Q: Which surface of the target does this binder cover?
A: The target is a DUF465 domain-containing protein from a Gammaproteobacteria bacterium, and the binder is an antibody Fv, a VH paired with a VL. The covered surface is almost entirely helical. It is crowded with acidic side chains, with arginines, histidines and a few greasy leucine and isoleucine positions set among them. All structures and effects described here are likely but unverified predictions from a structural model, not measurements.

Q: What are the sequences at the outset?
A: Residues are counted straight along each chain, not by an antibody numbering scheme.
Target: MRCNPTGVQVINNPLTNEEIQALRKKLDQLRLEHRDLDDIIDHLIHSDYPDQLQLKRLKTRKLRLKDLIKQVESRLIPDLDA
Starting binder, the first template: VH: QVQLVQSGAEVKKPGSSVKVSCKASGGPISSYIISWVRQAPGQGLEWMGWIKRSLDLLNYAQKFQGRVIITADESSNTAYMELNSLKSEDTAVYYCAKLMRSKGPPSSSSSDENEAIWGQGTMVTVSS VL: DIVLTQTPLSLPVSLGDQASISCRSSQSLVNSKGNTYLHWYLQKPGQSPKLLIYKVSNRASGVPDRFSGSGSGTDFTLKISRVEAEDLGVYFCSQEYSYQSITFGAGTKLELK

The predicted pose of the binder on its target:
């Protein structure tokens, strides 16, 4: 996204209804994946002899999912000042 | 509504393999934990393993480790269970299922979150 | 593996009777967050299992009020206050506490005497 030559802030185009529905569906899927992963990690941490390498991979994936969820959430909330 | 539809009945000889398919509709199969459960005639339910394709996680029941291969194909929205080195005691109905620990979408009104969804079952008969 | 022991294995009833089915777990099914992963299913002949009760006492969608679940830790009960013909079949308890070993009870056949 480029600024115009005058320095005036360019307002992003609003999302269409189709785009909003696609983002909400993606958000639902990401939240499902995050909740399942959180539950799996919680179980493995409290199990006997947890695989530390697997746990590290899963925790890293959980952080990635949290970031993706935040990105989709911000797209659904217009960043416009009145 | 997520639905799971399985492939048709199969008759197999001992020593061969079977691959049962489980096609999802109403949601992406990769987002769910898909379990495979079998039931021999007149017997109880026996869990075989599960796959969470979106996380590249697999878990096999110890009894089936080394004989079962569980996969999922995102492009066809289909999970598979392959059982090798078949014996007569492997004669059973095989189910795919989204069980209760696989949570649905984080929507407050989602019925999938609090449902177990089972395929119709696939009869596999192993006879000489 | 977590063993689930159901009693009785066969429960003959008359329509309108109260029925009670027990499921006992070899270990606690309560996770670190306080969730108890004990569920009840009904399987009618030729059909897939259908969820009745999840997490001990919560009725699944469309399950009539005559079904109730109770219990804690290792001891669980499913009750049917007034048995109807559509309730006949095999009842299974199931645990999902362990992601690595999901198990089921042997089943209780609810049948007309």
């Amino acid at each position: 996204m480029r600024c115009n030559p005058t320095g005036v802030q360019v307002i992003n185009n609003p999302l269409t209804n189709e785009e909003i529905q696609a983002l909400r569906k993606k958000l639902d899927q990401l939240r499902l994946e995050h909740r399942d992963l959180d539950d799996i990690i919680d179980h493995l941490i409290h199990s006997d002899y947890p695989d530390q390498l697997q746990l590290k991979r899963l925790k890293t994936r959980k952080l990635r999912l949290k970031d993706l969820i935040k990105q989709v959430e911000s797209r659904l909330i217009p960043d416009l000042d009145a | 509504q997520v639905q799971l539809v399985q492939s048709g009945a199969e008759v197999k000889k001992p020593g061969s393999s079977v691959k049962v398919s489980c096609k999802a509709s109403g949601g992406p199969i990769s987002s769910y934990i898909i379990s495979w459960v079998r039931q021999a005639p007149g017997q109880g339910l026996e869990w075989m393993g599960w796959i969470k394709r979106s996380l590249d996680l697999l878990n096999y029941a110890q009894k089936f480790q080394g004989r079962v291969i569980i996969t999922a194909d995102e492009s066809s929205n289909t999970a598979y269970m392959e059982l090798n080195s078949l014996k007569s005691e492997d004669t059973a109905v095989y189910y795919c299922a989204k069980l209760m620990r696989s949570k649905g979408p984080p929507s407050s009104s989602s019925s999938d979150e609090n449902e177990a969804i089972w395929g119709q079952g696939t009869m596999v008969t192993v006879s000489s | 593996d977590i063993v689930l022991t159901q009693t009785p294995l066969s429960l003959p009833v008359s329509l309108g009777d109260q029925a009670s089915i027990s499921c006992r777990s070899s270990q606690s099914l309560v996770n670190s967050k306080g969730n108890t992963y004990l569920h009840w299913y009904l399987q009618k002949p030729g059909q897939s299992p259908k969820l009745l009760i999840y997490k001990v006492s919560n009725r699944a969608s469309g399950v009539p009020d005559r079904f109730s679940g109770s219990g804690s830790g290792t001891d669980f009960t499913l009750k049917i206050s007034r048995v109807e013909a559509e309730d006949l079949g095999v009842y299974f308890c199931s645990q999902e506490y362990s992601y690595q070993s999901i198990t089921f009870g042997a089943g209780t056949k609810l049948e007309l005497k």

Q: How does the first template sit on that surface?
A: VH does most of the work. In CDR-H2, K52 pairs with the target's D36, L55 lies against E33, L37 and R61, and L57 covers I40 and L58. In CDR-H3, R101 pairs with target D39, while K103 rests on R35. On VL, CDR-L1 reaches D38, D42 and H46, and CDR-L3 places Y99 on D39, I40 and H43. Each round below tries one or two swaps on the current template.

Q: What if VH S54E and VL Y99Q go in together? S54, in CDR-H2, makes a backbone hydrogen bond to target R61. Y99, in CDR-L3, hydrogen-bonds to target D39 and packs on D39, I40 and H43.
A: Predicted affinity falls, and the template stays as it was. The model places neither new side chain reliably, so there are no new contacts to read. One plausible factor is that glutamine, though polar, lacks the aromatic ring that covered I40 and H43; the pair cannot show which swap matters more.

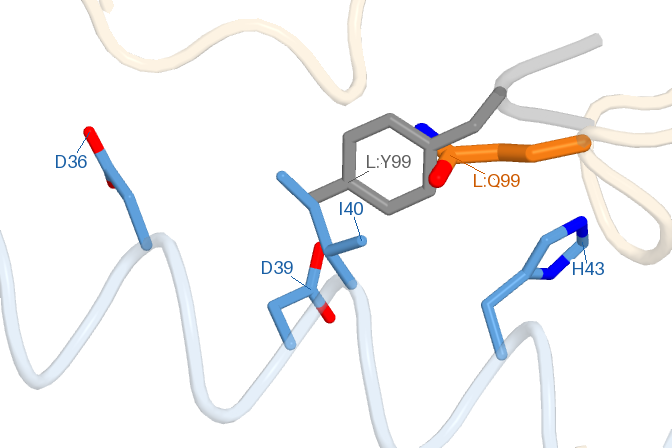
VL Y99Q, with the old side chain in gray, the new one in orange and target residues D36, D39, I40 and H43 in blue. Only one of the repeated predictions is pictured each time, with dashes for its possible hydrogen bonds; the text counts only contacts that most of the models share.

Q: What do VH L57D and VL Y97K do? L57, in CDR-H2, packs on target I40 and L58, and Y97, in CDR-L3, makes a backbone hydrogen bond to target H43.
A: The predicted effect is negative, so neither swap is kept. The variant has no dependable pose. An acid is probably a poor substitute for leucine against the nonpolar I40 and L58, although the lysine may share the blame.

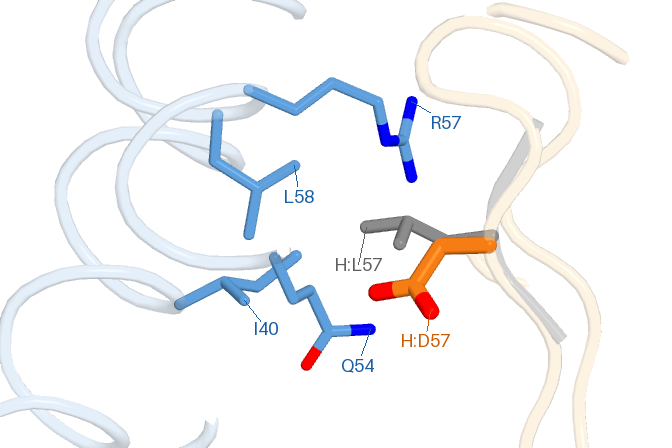
VH L57D, laid onto the earlier design's pose, near target residues I40, Q54, R57 and L58.

Q: Can CDR-H3 use a larger greasy residue, through VH G104L alone? G104 makes only slight contact with target L32 and R35.
A: Predicted affinity is essentially unchanged, and the template is retained. L104 still only grazes L32, while the neighboring VH P105 now packs there. The added bulk seems to find little new surface of its own, which would fit the flat result.

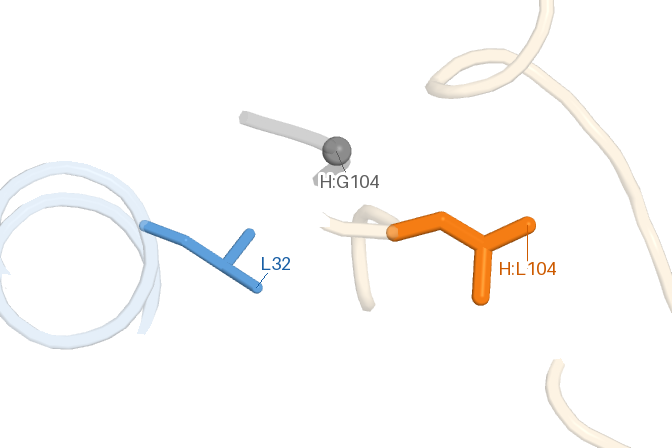
VH G104L beside target residue L32.

Q: How does the template respond to VH L57S with VH K103R? L57 covers target I40 and L58 from CDR-H2, and K103 packs on target R35 from CDR-H3.
A: This pair is computed to be unfavorable, and both positions revert. Neither new residue is placed with confidence. Serine is smaller and more polar than leucine, so it probably covers the nonpolar pair less well, but the round cannot separate that from the arginine swap.

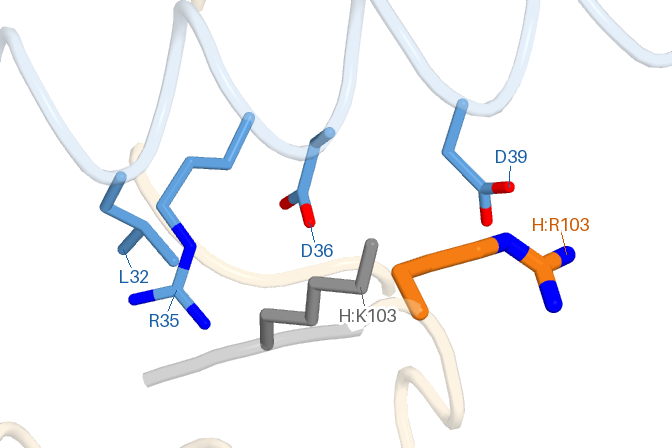
VH K103R, laid onto the earlier design's pose, near target residues L32, R35, D36 and D39.

Q: What follows from VH S102T and VL S98R? S102, in CDR-H3, has no steady target contact, and S98, in CDR-L3, only just meets target H43.
A: There is no real change in predicted affinity, and the template stands. T102 gains a hydrogen bond to target D39, but R98 does no more at H43 than the serine did. VH R101 trades its salt bridge with D39 for one with D36 and also packs on L32, while VH K52 adds contact with I40. This looks like an exchange of contacts with little net benefit.

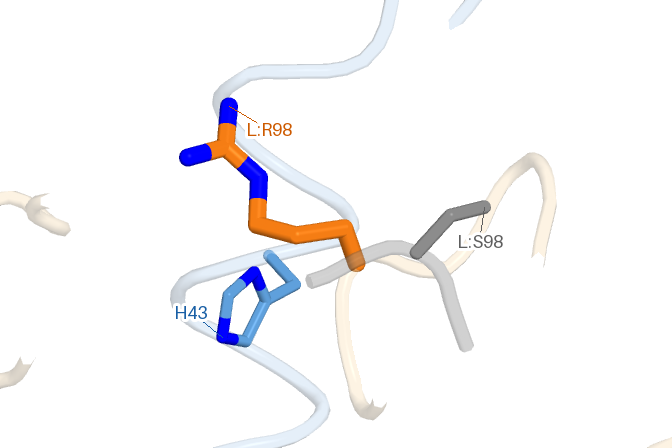
VL S98R beside target residue H43.

Q: Is proline tolerated in the middle of CDR-H2, as VH L55P? L55 packs on target E33, L37 and R61, and its backbone hydrogen-bonds to R57.
A: Predicted affinity is lower, and L55 remains. The model offers no trustworthy position for P55. Proline's smaller, rigid ring probably cannot cover the same neighbors as leucine's longer side chain.

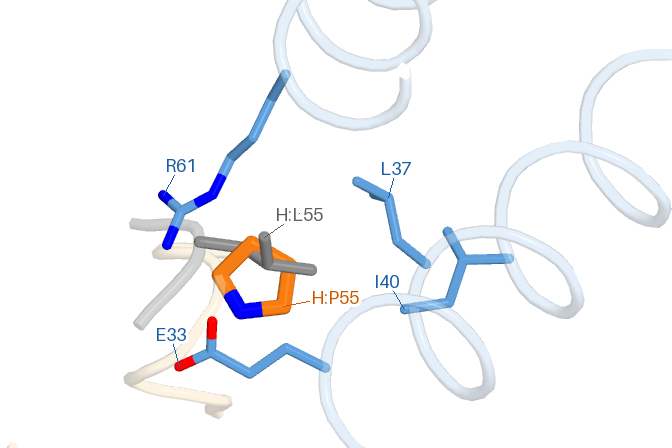
VH L55P near target residues E33, L37, I40 and R61.

Q: What about VH G104Q together with VL S98P? G104 lightly touches target L32 and R35, and S98 lightly touches target H43.
A: Predicted affinity rises, and both swaps are carried forward into a new template. Q104 makes a backbone hydrogen bond to R35, and P98 packs on H43. Elsewhere, VH R101 moves its salt bridge from D39 to D36 and packs on L32, and VH S102 hydrogen-bonds to D39. Two contacts disappear: VH L55 on R61, and the VL K33 salt bridge with D38. Proline's nonpolar ring may suit the face of H43, but the gain belongs to the pair.

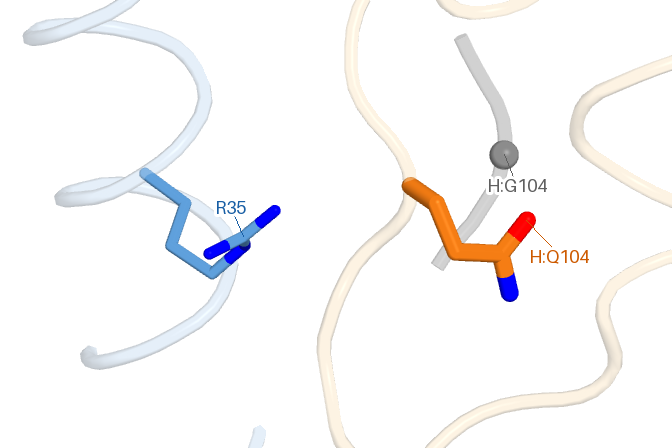
VH G104Q near target residue R35, with the old binder laid onto the new pose.

Q: Does the new template accept VH R101W and VL S32N? R101, in CDR-H3, packs on target L32 and forms a salt bridge with D36, while S32, in CDR-L1, scarcely meets target H46.
A: The predicted effect is negative, and both original residues stay. W101 has no lasting target contact, whereas N32 does pack on H46. VH S54 and L55 gain hydrogen bonds to D36 and R61, but L57 leaves I40, S102 loses D39 and K103 loses its salt bridge with D38. Tryptophan has no positive charge to offer D36, a likely part of the cost.

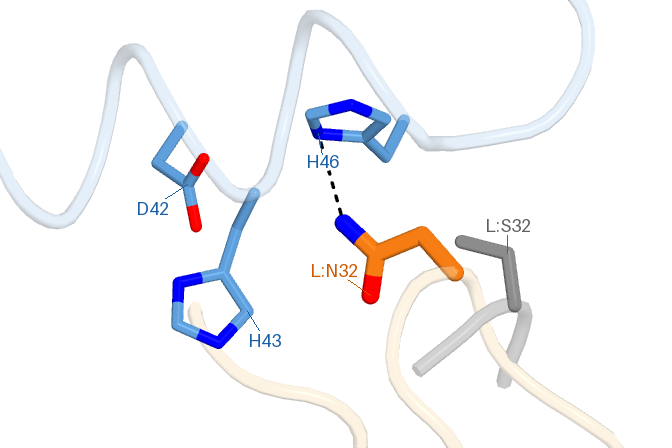
VL S32N near target residues D42, H43 and H46.

Q: What happens with VH L55Q and VL Y97W? At this stage L55 packs on target L37, and Y97 packs on target H43.
A: The pair is computed to be favorable, and both swaps enter the template. The side chain of Q55 hydrogen-bonds to E33 and R61 and packs on L37 and I40, while its backbone bonds to R57 and R61. W97 has no steady contact of its own, and VH K52 newly packs on I40. Glutamine's polar end probably suits the charged E33 and R61, though Y97W was never tested apart from it.

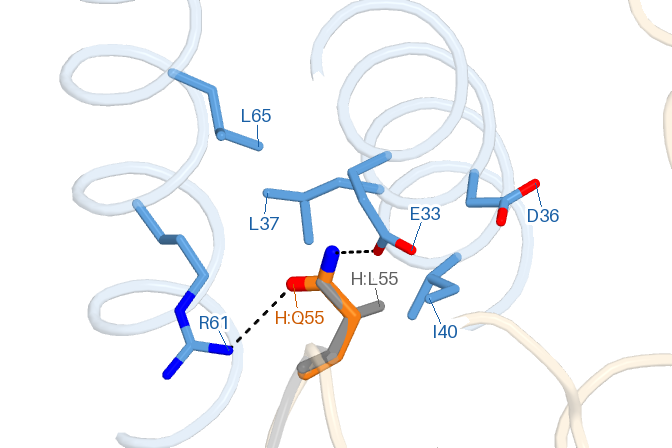
VH L55Q near target residues E33, D36, L37, I40, R61 and L65.

Q: Can large aromatics replace VH D56 and VH P106, as D56W and P106F? D56, in CDR-H2, forms a salt bridge with target R61, and P106, in CDR-H3, packs on target R35.
A: Predicted affinity falls steeply, and the template is kept. Neither aromatic is placed with confidence. Tryptophan carries no charge to pair with R61, which may account for part of the drop; the share due to P106F is unknown.

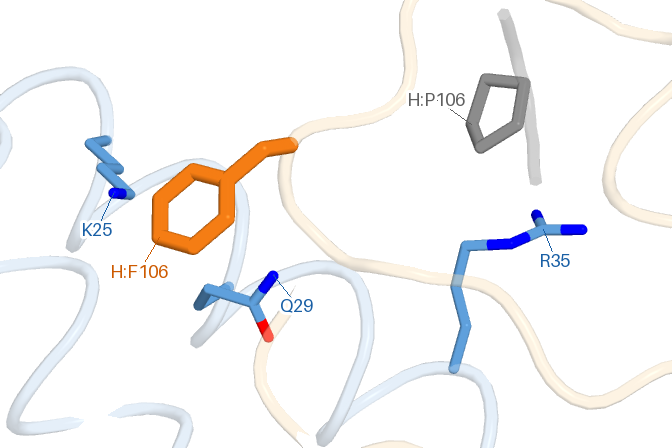
VH P106F, laid onto the earlier design's pose, near target residues K25, Q29 and R35.

Q: With nothing else altered, what does VH K103R do? K103 packs on target R35 and D39 and forms a salt bridge with D38.
A: Predicted affinity is lower, so the lysine stays. On paper R103 looks well connected: it keeps the packing and pairs with both D38 and D39. It also brings its positive charge close to R35, and that repulsion may outweigh the extra salt bridge.

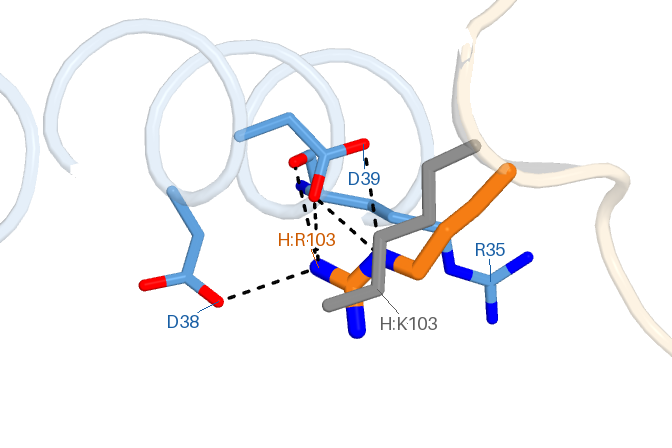
VH K103R near target residues R35, D38 and D39.

Q: What if VH S31G and VL P98Q are combined? S31, in CDR-H1, brushes target Q29, E33 and D36, and P98 packs on target H43.
A: The predicted effect is strongly negative, and both residues return. G31 merely skims E33 and D36, while Q98 leaves H43 for a faint touch on D39. VH P106 also loses R35, and VL Y99 loses its hydrogen bond to D39. Losing proline's nonpolar contact with H43 may contribute, but the two swaps cannot be told apart.

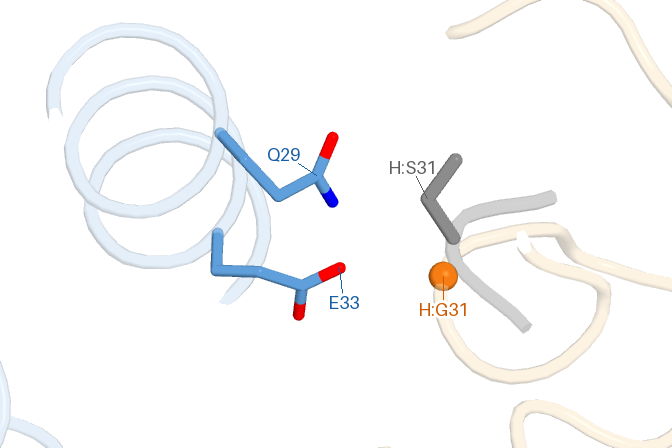
VH S31G near target residues Q29 and E33.

Q: Are the milder VH swaps S54N and L57V easier to accept? S54 hydrogen-bonds to target E33 and, through its backbone, to R61, while L57 packs on target I40.
A: Predicted affinity drops sharply, and CDR-H2 is left alone. The model gives no dependable placement for either residue. Valine is nonpolar like leucine but shorter, so reach as well as greasiness may matter at position 57; the asparagine could equally be at fault.

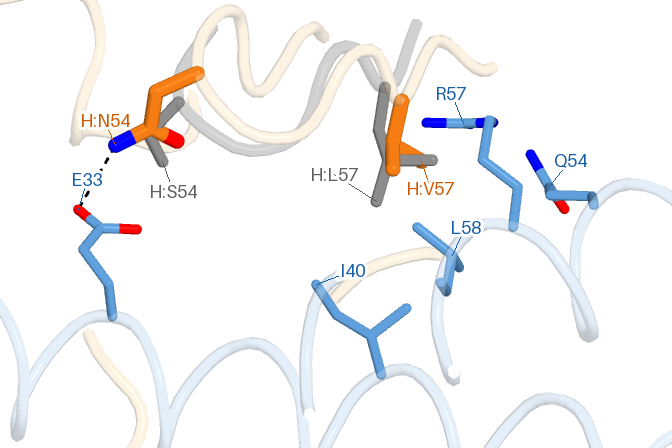
VH L57V and VH S54N near target residues E33, I40, Q54, R57 and L58.

Q: What does VH S102Y do by itself? S102, in CDR-H3, hydrogen-bonds to target D39.
A: Predicted affinity is higher, and Y102 joins the template. Yet the tyrosine only grazes D39, and the serine's hydrogen bond is gone. Elsewhere, VH D56 gains a backbone hydrogen bond to R57, and VL K33 packs on H43. These contacts do not clearly explain the gain.

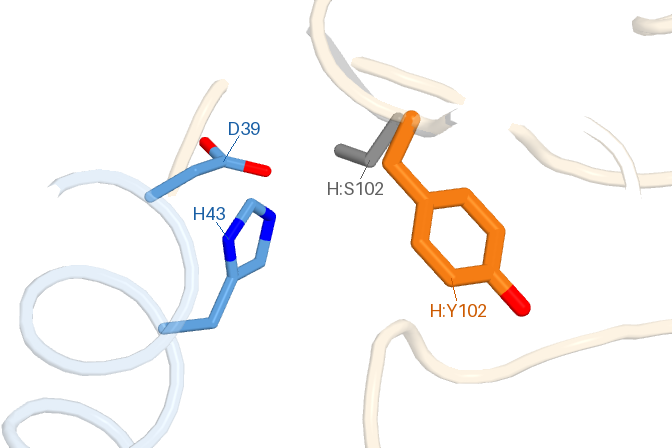
VH S102Y near target residues D39 and H43.

Q: How do VH S31N and VH P106E fare? S31 now hydrogen-bonds to target E33, and P106 packs on target R35.
A: The pair is computed to be unfavorable, and the template holds. N31 makes only light contact with Q29, E33 and D36, and E106 has no steady partner, despite the arginine its proline used to cover. The lost S31 bond to E33 is one possible reason, but the swaps were made together.

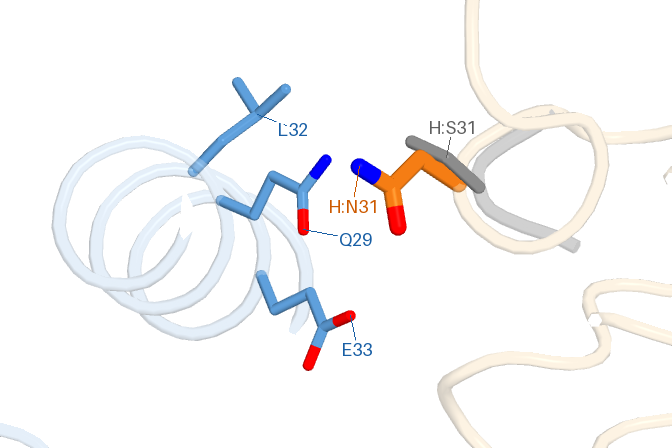
VH S31N near target residues Q29, L32 and E33.

Q: Can a purely greasy residue replace VL Y99, as Y99I alone? The tyrosine hydrogen-bonds to target D39 and packs on D39, I40 and H43.
A: Predicted affinity falls a long way, so Y99 stays. I99 still packs on H43 but loses D39 and I40. Backbone hydrogen bonds from VH S54 to R61, and from VH Q55 and D56 to R57, vanish too. Isoleucine has neither an aromatic ring nor a hydroxyl, which probably makes it a poor stand-in here.

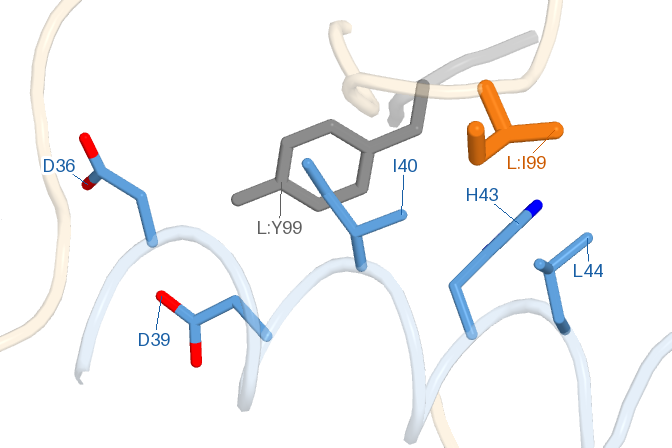
VL Y99I near target residues D36, D39, I40, H43 and L44.

Q: What about small serines at both VH P106 and VL Y99, as P106S and Y99S? P106 packs on target R35, and Y99 has the D39, I40 and H43 contacts just described.
A: The predicted effect is again heavily negative, and neither serine is kept. S106 has no lasting contact, and S99 barely reaches H43. VL W97 does pack on H43, but VH Q55 and D56 lose their backbone bonds to R57, and D56 loses its salt bridge with R61. Serine is probably too small to fill tyrosine's place, though P106S may add to the loss.

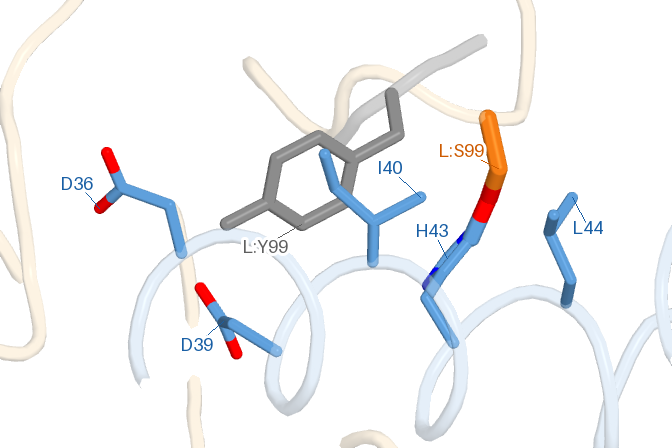
VL Y99S near target residues D36, D39, I40, H43 and L44.

Q: Finally, what do VH K52R and VH L57E do in CDR-H2? K52 forms salt bridges with target E33 and D36 and packs on D36 and I40, while L57 packs on target I40 and L58.
A: Predicted affinity is far lower, and both swaps are dropped. The variant has no reliable pose. Arginine preserves the positive charge at 52, whereas glutamate puts a negative charge where leucine met nonpolar residues, so L57E is the easier loss to rationalize; the round does not prove it.

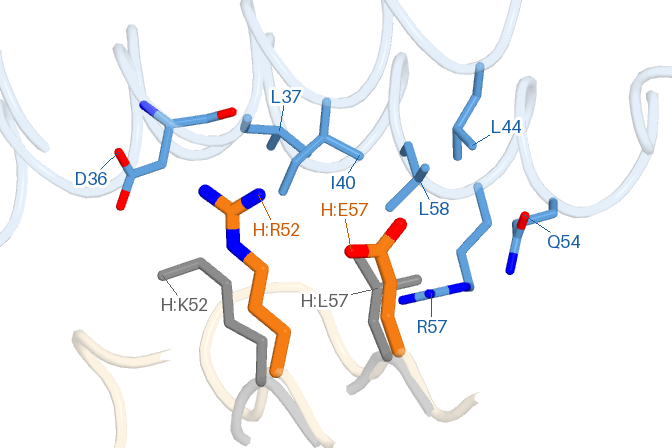
VH K52R and VH L57E, laid onto the earlier design's pose, near target residues D36, L37, I40, L44, Q54, R57 and L58.

Q: Which design is best overall?
A: It is the template formed by S102Y, carrying VH L55Q, S102Y and G104Q with VL Y97W and S98P. Its predicted affinity is far higher than the starting design's, and its modelled interface is held with moderate confidence.
Best design: VH: QVQLVQSGAEVKKPGSSVKVSCKASGGPISSYIISWVRQAPGQGLEWMGWIKRSQDLLNYAQKFQGRVIITADESSNTAYMELNSLKSEDTAVYYCAKLMRYKQPPSSSSSDENEAIWGQGTMVTVSS VL: DIVLTQTPLSLPVSLGDQASISCRSSQSLVNSKGNTYLHWYLQKPGQSPKLLIYKVSNRASGVPDRFSGSGSGTDFTLKISRVEAEDLGVYFCSQEWPYQSITFGAGTKLELK

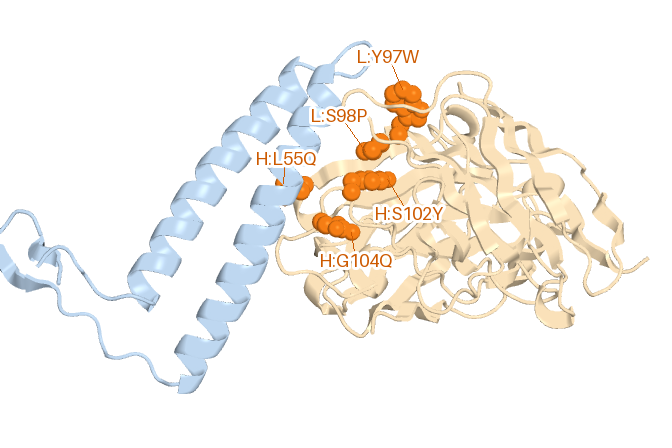
The whole final complex, with the target in pale blue, the binder in pale orange and the side chains that differ from the start as orange spheres.

Q: What does this target want from a binder?
A: The predictions favor positive side chains over the acidic patch: VH K52 at E33 and D36, R101 at D36, and K103 at D38. At 103 the kind of positive charge matters, since arginine alone lowers predicted affinity. They also favor an aromatic residue with a hydroxyl at VL 99, where it meets D39, I40 and H43; glutamine, isoleucine and serine all do worse, and isoleucine does so alone.

CDR-H2 needs a mix. Leucine at VH 57 covers I40 and L58, and aspartate, serine, valine and glutamate all accompany losses, though always beside another swap. Next to it, D56 answers R61, and glutamine at 55 can bond with E33 while packing on L37, whereas proline at 55 is unfavorable by itself. The small S54 and S31 both bond to E33, and rounds that replace them end lower, again in company.

Around the edge, proline suits VL 98 against H43 and VH 106 against R35, with the same doubt about paired swaps. Tyrosine at VH 102 helps for reasons the contacts leave open. The predictions advise against putting acids or short side chains over I40 and L58, giving up the charges that face D36 and R61, or judging a swap by its number of salt bridges alone.